# Designing a nanobody against dynein light chain

The target is dynein light chain from flowering plants (Mesangiospermae).

Target sequence: MLEGKAVVGETDMLEAMQRHALRLAGEALDLFDVTQSTDVAHFIKKEFDRSYGGGWQCIVGTDFGSFVTHQCGCFIYFGIGSLAILLFRGNTKS

Starting nanobody, numbered sequentially rather than by an antibody scheme: DVQLVESGGGLVQPGGSLRLSCAASGDIFSTALFGWYRQAPGKQRELVATIFRDGGTDYADSVKGRFTISRDNAKNTVYLQMNSLRPEDTAVYYCNAVTIDDDGRPVEYWGQGTLVTVSS

Structure prediction before any mutation:
Amino acid sequence: MLEGKAVVGETDMLEAMQRHALRLAGEALDLFDVTQSTDVAHFIKKEFDRSYGGGWQCIVGTDFGSFVTHQCGCFIYFGIGSLAILLFRGNTKS
Amino acid sequence: DVQLVESGGGLVQPGGSLRLSCAASGDIFSTALFGWYRQAPGKQRELVATIFRDGGTDYADSVKGRFTISRDNAKNTVYLQMNSLRPEDTAVYYCNAVTIDDDGRPVEYWGQGTLVTVSS
């Protein structure tokens, strides 16, 4: 499993949700080349929308800065292989 | 209100097997993510196995190939089949469910735990 090659950076997700994100990233890399970052992001976002409700955003790249507003428990930044992945859901309520 | 009730723990010899059950009450079974955690004396609670809503599973490296998480939607029950048990598997095992509340936030529920002792 590619989880042994993944490094969680910053997150407020529950541990089981973190494992879910890492598993999906590994599955995406079984399906797509690392240069297909939009396809990787779409794969991860789509499953999180299905599993946890709509509105998830996913950014995949090799090096990027970010600062986002997110719902409590709905943010993870992690690396897998050469990719950095940001996955979050925006805060639609105060 | 959501309740999770574990059963199936007990004393078993090394190399033995046990099957843990987690009965979920409330209307969250079809939408929740379920997991099993364990906590050995003097150690932090660790995630052992997860079953996702799509049926996919994930395991800690220490139990991979020996433990199997599964679900029976008709009985609203999640199982942990534990084979080839070792003394280091001795712990209180907790069922965990993650749902989404009305505000879209993840919410976590815990059972009270069931003790598994692996000892000769």
């Amino acid at each position: 499993m590619l989880e042994g090659k993944a490094v969680v950076g910053e997150t407020d997700m529950l541990e089981a949700m973190q494992r879910h994100a890492l598993r999906l990233a590994g599955e995406a890399l079984d399906l797509f080349d690392v240069t297909q970052s939009t396809d990787v992001a779409h794969f991860i976002k789509k499953e999180f929308d299905r599993s946890y409700g709509g509105g998830w955003q996913c950014i995949v790249g090799t090096d990027f800065g970010s600062f986002v507003t997110h719902q409590c428990g709905c943010f993870i930044y992690f690396g897998i292989g050469s990719l950095a992945i940001l996955l979050f859901r925006g805060n639609t309520k105060s | 209100d959501v309740q999770l009730v574990e059963s199936g723990g007990g004393l078993v010899q090394p190399g033995g097997s046990l099957r843990l059950s987690c009965a979920a009450s409330g209307d969250i079974f079809s939408t929740a993510l379920f997991g099993w955690y364990r906590q050995a004396p003097g150690k932090q609670r660790e995630l052992v196995a997860t079953i996702f809503r799509d049926g996919g599973t994930d395991y800690a490296d220490s139990v991979k190939g020996r433990f199997t998480i599964s679900r029976d939607n008709a009985k609203n029950t999640v199982y942990l089949q534990m084979n080839s048990l070792r003394p280091e598997d001795t712990a209180v095992y907790y069922c965990n469910a993650v749902t989404i509340d009305d505000d879209g936030r993840p919410v976590e529920y815990w059972g009270q735990g069931t003790l598994v002792t692996v000892s000769s």

All structures and binding outcomes here are computed predictions, not measurements.

## CDR1, CDR2 and the target's helices

Trial 1. Do Gly56Pro and Asp58Thr, both in CDR2, make this nanobody a weaker predicted binder?

Result: Yes, much weaker, so the starting design remains the reference. There, binder Asp58 forms a salt bridge with target Arg19, and binder Gly56 grazes target Arg23. The variant cannot be placed reliably on the target. Losing the charge or stiffening the loop with proline could each be responsible.

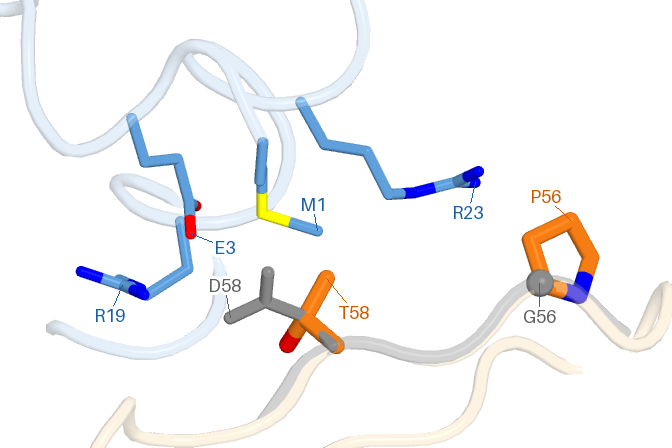
Asp58Thr and Gly56Pro overlaid on the earlier pose, with old side chains gray, new ones orange, and target Met1, Glu3, Arg19 and Arg23 blue. Each close-up shows one of several predicted models, with close polar atoms joined by dashes; the text follows the consensus of the predictions, so the two can differ.

Trial 2. Is pairing Leu33Phe in CDR1 with Asp102Glu in CDR3 bad news for predicted binding?

Result: Yes, it is bad news. Binder Leu33 rests on target Ala16, and phenylalanine reaches target Met17 and Tyr52 as well. However, binder Val98 loses its own contact with Met17, so the ring may be crowding a neighbor. Neither acid at binder position 102 makes a lasting contact.

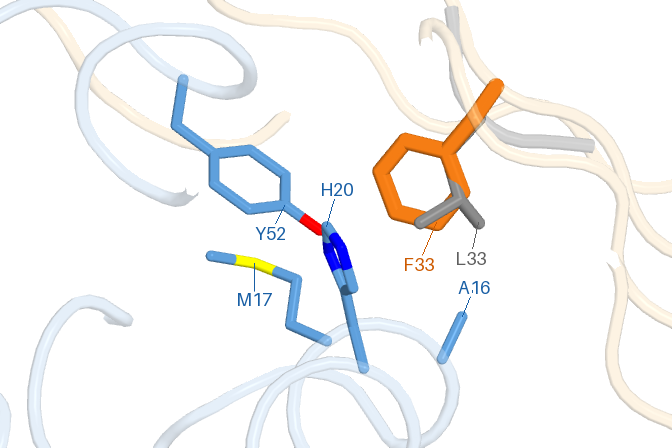
Leu33Phe with target Ala16, Met17, His20 and Tyr52.

Trial 3. Assume Arg53Lys is introduced in CDR2. Is binding predicted to drop?

Result: No, it is predicted to stay about level, and the reference is unchanged. Binder Arg53 hydrogen-bonds to the backbone of target Arg50, at the price of bringing two positive charges together. Lysine only brushes target Arg50 and Ser51, so the lost bond and the eased repulsion may cancel.

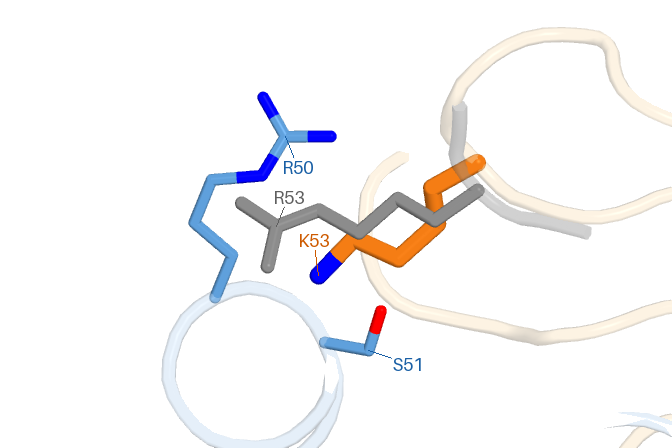
Arg53Lys with target Arg50 and Ser51.

Trial 4. How do Thr31Ile in CDR1 and Val107Tyr in CDR3 change modelled binding?

Result: They boost modelled binding, and both enter the reference. Neither position touches the target steadily, before or after, which suggests an indirect effect. Elsewhere, binder Ala32 settles against target Tyr52 and binder Arg53 gains a hydrogen bond to the backbone of target Ser51, while binder Val98 leaves target Met17.

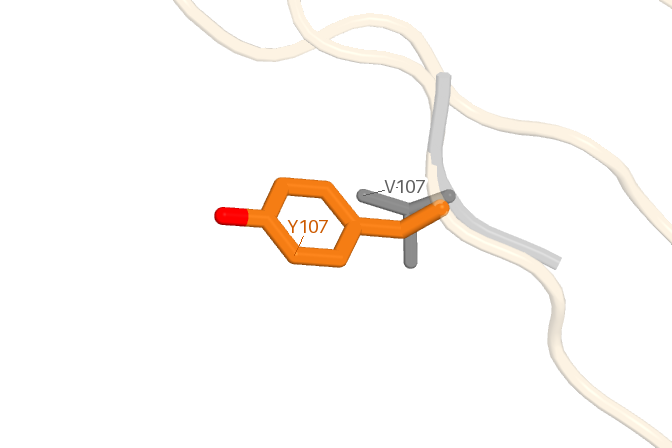
Val107Tyr, with no target residue near enough to draw.

Trial 5. What happens to predicted affinity with Leu33Phe in CDR1 and Asp54Ser in CDR2?

Result: Predicted affinity falls sharply. In the reference, binder Leu33 lies against target Ala16 and Tyr52, and binder Asp54 sits near the like charge of target Glu47. Serine should ease that repulsion, yet no dependable binding pose emerges. Phenylalanine is a suspect after trial 2, though it is not tested alone.

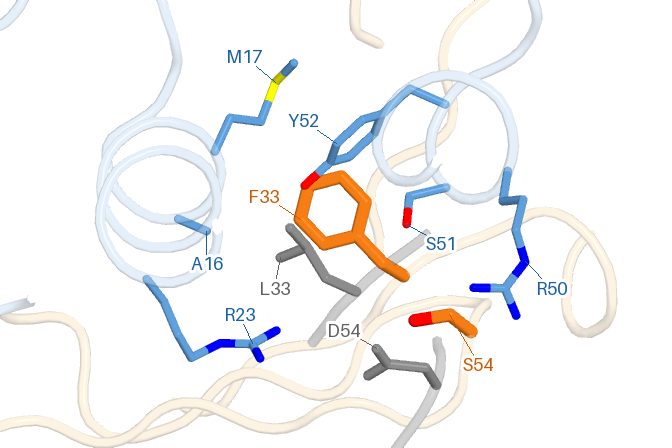
Leu33Phe and Asp54Ser with target Ala16, Met17, Arg23, Arg50, Ser51 and Tyr52.

Trial 6. Is a variant with Asp58Tyr in CDR2 and Gly104Lys in CDR3 predicted to improve on the reference?

Result: No, it is a large predicted step backward, and its placement is uncertain. Tyrosine cannot keep the salt bridge from binder Asp58 to target Arg19. Binder Gly104 makes a backbone hydrogen bond to target Arg89, and lysine would bring bulk and positive charge toward that arginine. Either change could hurt.

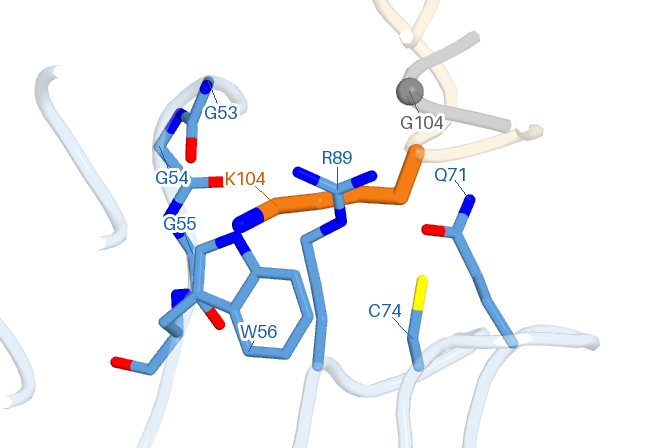
Gly104Lys overlaid on the earlier pose, with target Gly53, Gly54, Gly55, Trp56, Gln71, Cys74 and Arg89.

Trial 7. Do Ala32Ile in CDR1 and Arg53Asn in CDR2 make the nanobody a weaker predicted binder?

Result: Yes, weaker. Isoleucine keeps alanine's contact with target Tyr52, but the shorter asparagine loses arginine's hydrogen bond to target Ser51. Binder Leu33 also parts from target Tyr52, and binder framework residue Leu47 from target Ala16, suggesting a looser fit.

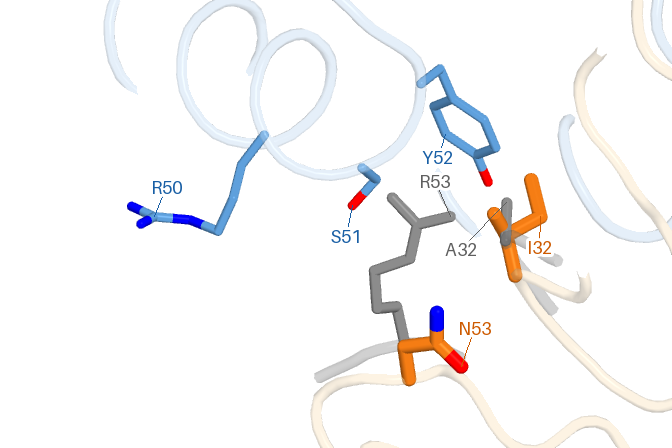
Ala32Ile and Arg53Asn with target Arg50, Ser51 and Tyr52.

Trial 8. How does Asp54Tyr alone, in CDR2, change predicted binding?

Result: It boosts predicted binding and joins the reference. Aspartate sits near negatively charged target Glu47, whereas tyrosine lies against target Arg50 and Ser51 and hydrogen-bonds to the Arg50 backbone. Trading repulsion for packing plausibly outweighs two lost contacts, binder Leu47 with target Glu15 and binder Arg53 with target Ser51.

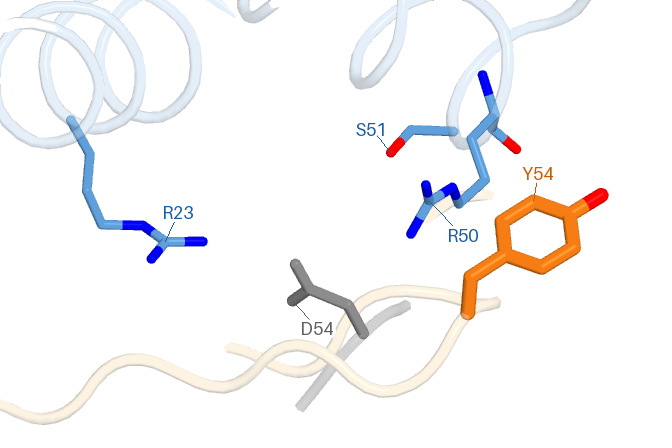
Asp54Tyr with target Arg23, Arg50 and Ser51.

## CDR3 and its partners in CDR2

Trial 9. What change in predicted affinity follows from Tyr107Arg in CDR3?

Result: Predicted affinity falls steeply. Both side chains merely skim target Leu14, and elsewhere binder Tyr54 loses its packing against target Ser51. These small changes do not explain so large a loss.

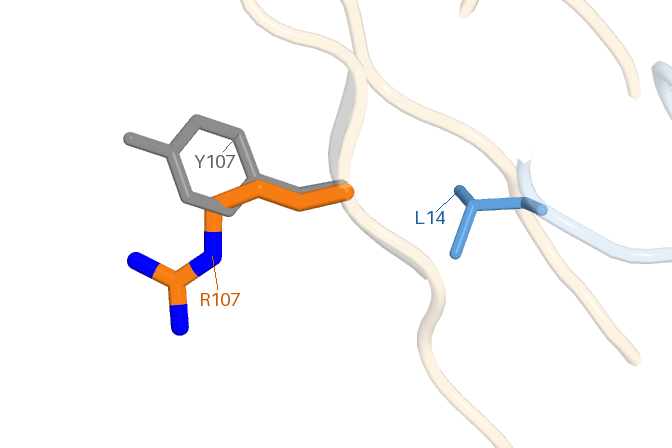
Tyr107Arg with target Leu14.

Trial 10. Is Thr57Ser in CDR2, with Val98Arg, Asp103Asn and Arg105Tyr in CDR3, predicted to improve on the reference?

Result: No, it is a major predicted setback, with no reliable pose. In the reference, binder Val98 touches target Leu14, binder Asp103 bonds to target Gln71 and Lys93, and binder Arg105 leans on target Cys72. Binder Thr57 has no steady partner. A long, charged arginine may suit the nonpolar Leu14 poorly, but the four effects cannot be separated.

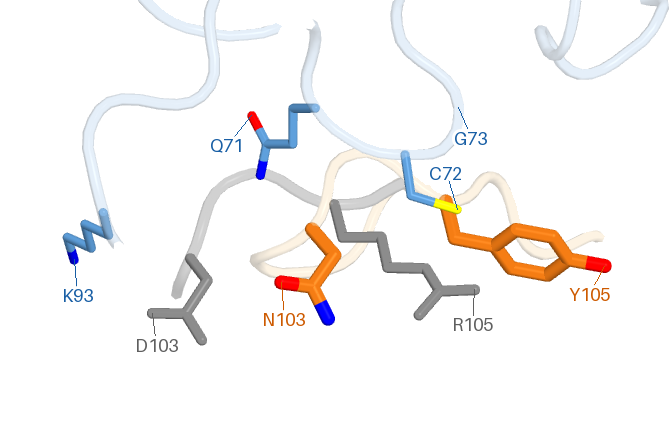
Asp103Asn and Arg105Tyr overlaid on the earlier pose, with target Gln71, Cys72, Gly73 and Lys93.

Trial 11. Assume Phe52Leu and Tyr59Asn enter CDR2, and Val98Tyr and Pro106Asp enter CDR3. What happens to predicted affinity?

Result: Predicted affinity falls greatly, and the binder finds no convincing position. Three packing residues change at once: binder Phe52 on target His20, binder Val98 on target Leu14, and binder Pro106 on target Met17, Gly73 and Cys74. Binder Tyr59 has no steady contact in this reference. Disrupted packing is a reasonable guess, with no single culprit identified.

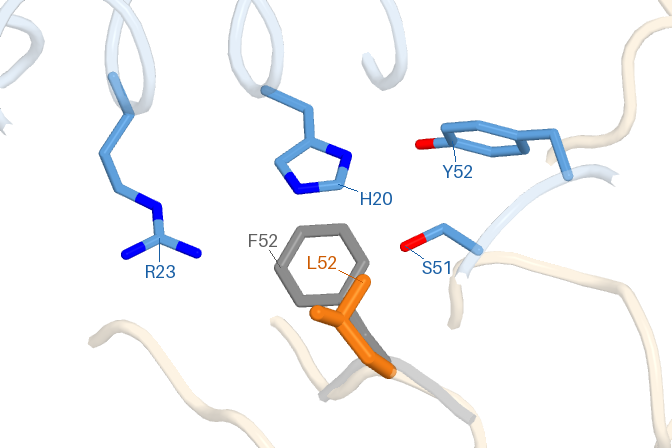
Phe52Leu overlaid on the earlier pose, with target His20, Arg23, Ser51 and Tyr52.

Trial 12. Is the variant with Gly56Asp in CDR2 and Arg105Gly in CDR3 expected to surpass the reference?

Result: Yes, it is a predicted improvement, and both replacements are kept. Binder position 56 has no steady contact either way, and glycine gives up arginine's packing against target Cys72. The backbone hydrogen bond to target Arg89 passes from binder Gly104 to Asp101, and binder Asp103 releases target Gln71. Meanwhile, binder Leu47 and Arg53 regain target Glu15 and Ser51, respectively. The benefit may come from this wider resettling.

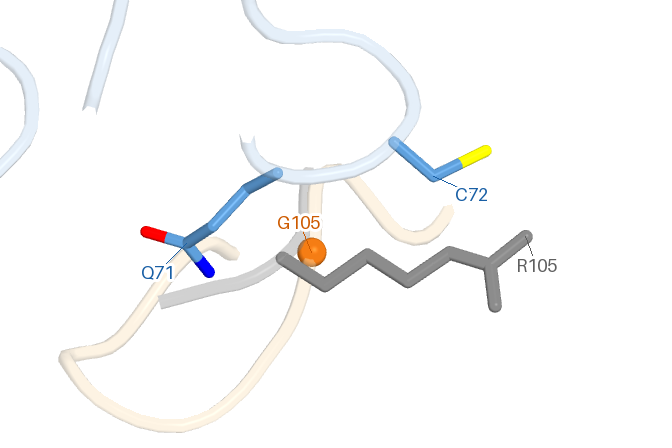
Arg105Gly with target Gln71 and Cys72.

## Around target Arg19 and Arg50

Trial 13. Do Ser30Gly in CDR1 and Asp58Phe in CDR2 weaken predicted binding?

Result: Yes, predicted binding is weaker. Binder Asp58 forms salt bridges with target Arg19 and Arg23 in this reference. Phenylalanine lies against Arg19 but cannot pair with either charge, and binder Tyr59 loses its backbone hydrogen bond to Arg19. Binder position 30 makes no steady contact, so the missing acid is the likelier cause.

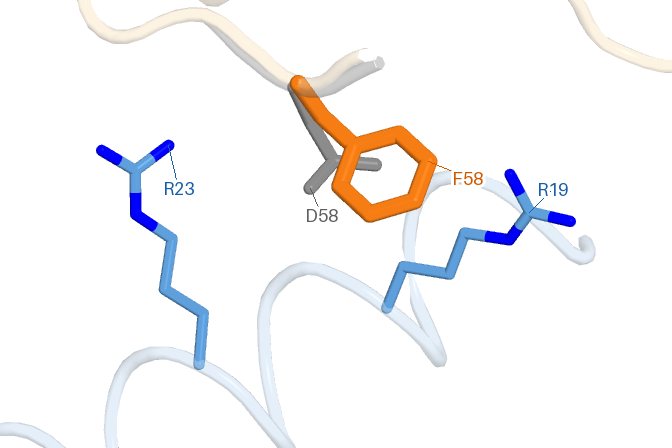
Asp58Phe with target Arg19 and Arg23.

Trial 14. Are Tyr59Ser in CDR2 and Gly104Trp in CDR3 bad news for computed binding?

Result: Yes, very bad news. Serine loses tyrosine's backbone hydrogen bond to target Arg19, while tryptophan, like glycine, hardly meets target Gln71. Binder Leu33, Leu47 and Arg53 lose contacts with target Ala16, Glu15 and Ser51, respectively. New contacts, binder Leu47 with target Arg19 and binder Asp102 with target Gln71, apparently fail to compensate.

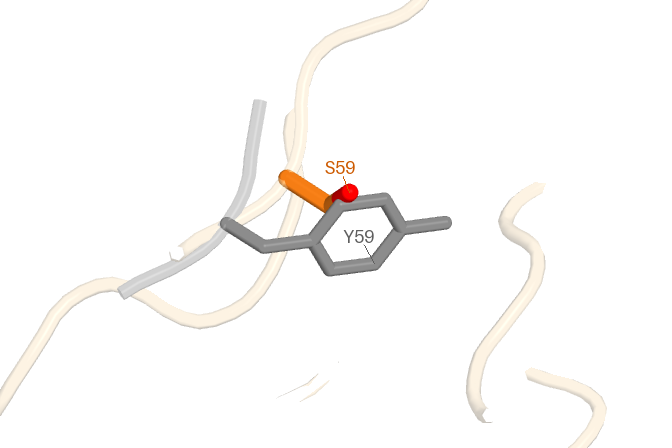
Tyr59Ser, with no target residue near enough to draw.

Trial 15. Suppose Thr50Gln and Tyr54Arg are introduced in CDR2. Is binding predicted to drop?

Result: Yes, it is predicted to drop a long way. Binder Arg54 gains a salt bridge with target Glu47, but it presses against the like-charged target Arg50 and lacks tyrosine's hydrogen bond to that backbone. This may be a poor trade. Binder position 50 makes only glancing contact either way, and binder Leu47 loses target Glu15.

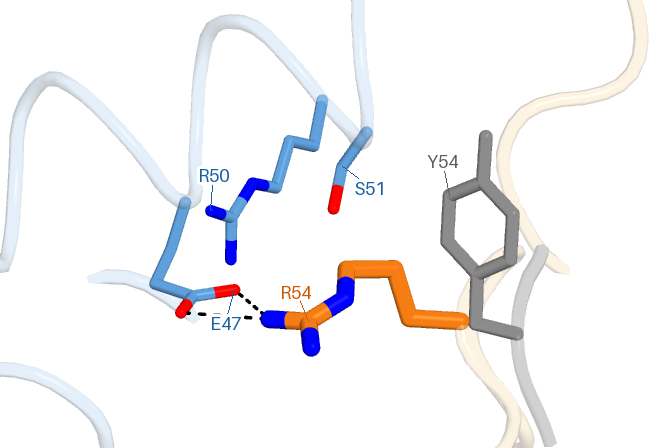
Tyr54Arg with target Glu47, Arg50 and Ser51.

Trial 16. How do Leu33Ala in CDR1 and Tyr54Asp in CDR2 change modelled binding?

Result: They erode modelled binding severely. Alanine seems too short to preserve leucine's packing against target Ala16 and Tyr52. Aspartate forms a salt bridge with target Arg50, but loses the hydrogen bond to its backbone and again approaches target Glu47. Among other shifts, binder Ala32 leaves target Tyr52, while binder Ile100 picks up target Cys74 and Arg89.

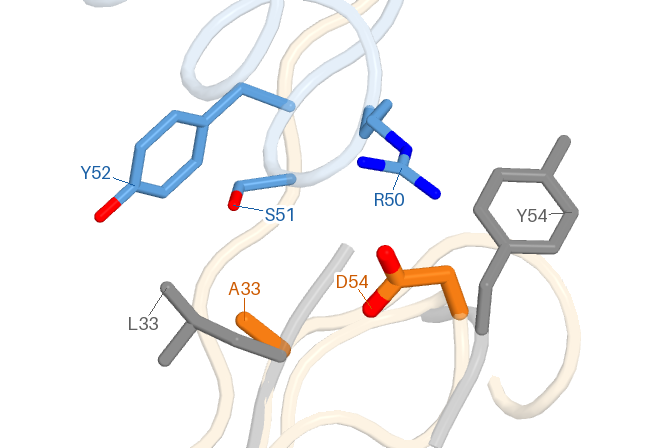
Tyr54Asp and Leu33Ala, with the old binder overlaid on the new pose, beside target Arg50, Ser51 and Tyr52.

## The CDR3 tip and the target's loops

Trial 17. How does predicted affinity respond to Asp101Gly and Asp102Asn in CDR3?

Result: Predicted affinity falls sharply. Both binder aspartates engage target Arg89, Asp101 through a backbone hydrogen bond and Asp102 through a salt bridge, and both links disappear. Asparagine lacks the charge, and glycine may leave the loop too flexible to hold its position.

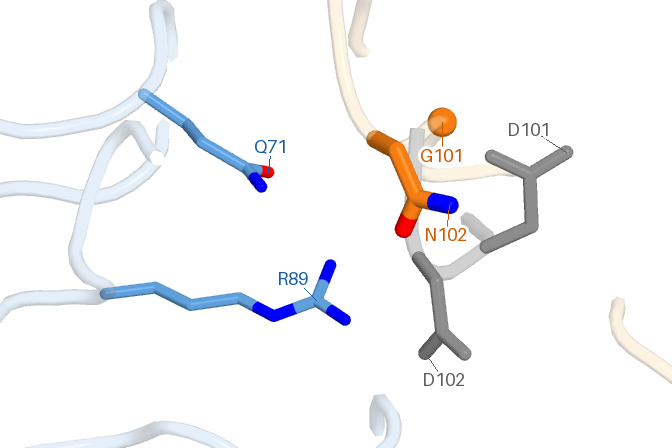
Asp102Asn and Asp101Gly with target Gln71 and Arg89.

Trial 18. Are Ala32Val and Phe34Tyr in CDR1, with Asp103Gln and Gly105Arg in CDR3, predicted to improve on the reference?

Result: Yes, they are a predicted improvement, and all four are kept. Binder Val32 retains target Tyr52, while position 34 still has no steady contact. Binder Gln103 trades packing against target Lys93 for a backbone hydrogen bond to target Gln71. Binder Arg105 rests on target Gln71 and Cys72, which glycine only skims.

The pose also shifts. Binder Asp56 forms a salt bridge with target Arg50, the hydrogen bond to target Arg89 returns from binder Asp101 to Gly104, and binder Leu47 and Arg53 release target Glu15 and Ser51. No single replacement can take the credit.

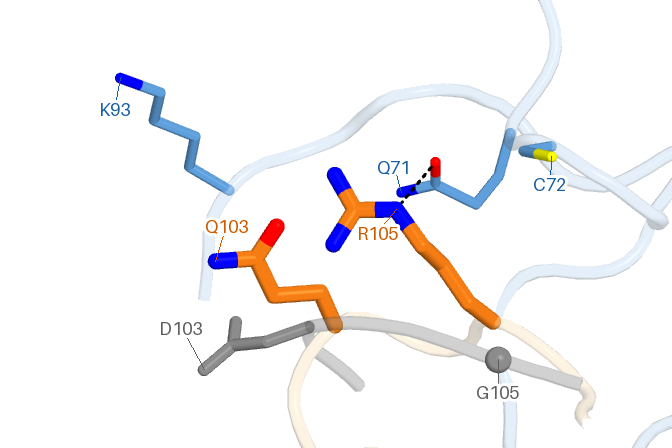
Gly105Arg and Asp103Gln with target Gln71, Cys72 and Lys93.

## The whole interface

The best design comes from trial 18. Its interface is modelled with confidence, and it is predicted to bind far better than the start. It carries Thr31Ile, Ala32Val, Phe34Tyr, Asp54Tyr, Gly56Asp, Asp103Gln and Val107Tyr, with the original Arg105 restored.

Final sequence: DVQLVESGGGLVQPGGSLRLSCAASGDIFSIVLYGWYRQAPGKQRELVATIFRYGDTDYADSVKGRFTISRDNAKNTVYLQMNSLRPEDTAVYYCNAVTIDDQGRPYEYWGQGTLVTVSS

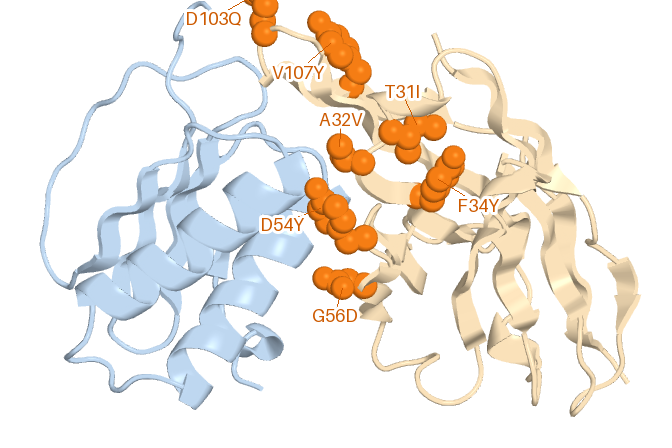
The final complex, with the target pale blue, the binder pale orange and side chains that differ from the start as orange spheres.

Along the target's helices, the predictions favor acids facing arginines: binder Asp58 pairs with target Arg19 and Arg23, and binder Asp56 with target Arg50. At binder position 54, near both target Glu47 and Arg50, they favor neutral tyrosine, the only gain traced to a single replacement.

They also favor moderately sized nonpolar side chains. Binder Val32, Leu33 and Ile100 gather on target Tyr52, binder Leu33 and Leu47 cover target Ala16, and binder Val98 and Pro106 meet target Leu14 and Met17. The ring of binder Phe52 rests on target His20. At the target's loops, binder Gln103 and Gly104 supply backbone hydrogen bonds to target Gln71 and Arg89, supported by packing from binder Arg105.

The predictions argue against arginine in place of binder Tyr107, despite its slight contact. Less certainly, because these replacements come in combinations, they also disfavor removing the binder's charge at 58 or 102, enlarging or shrinking Leu33, replacing Tyr54 with a charged residue, exchanging Tyr59 for a small polar one, and adding bulk at 98 or 104.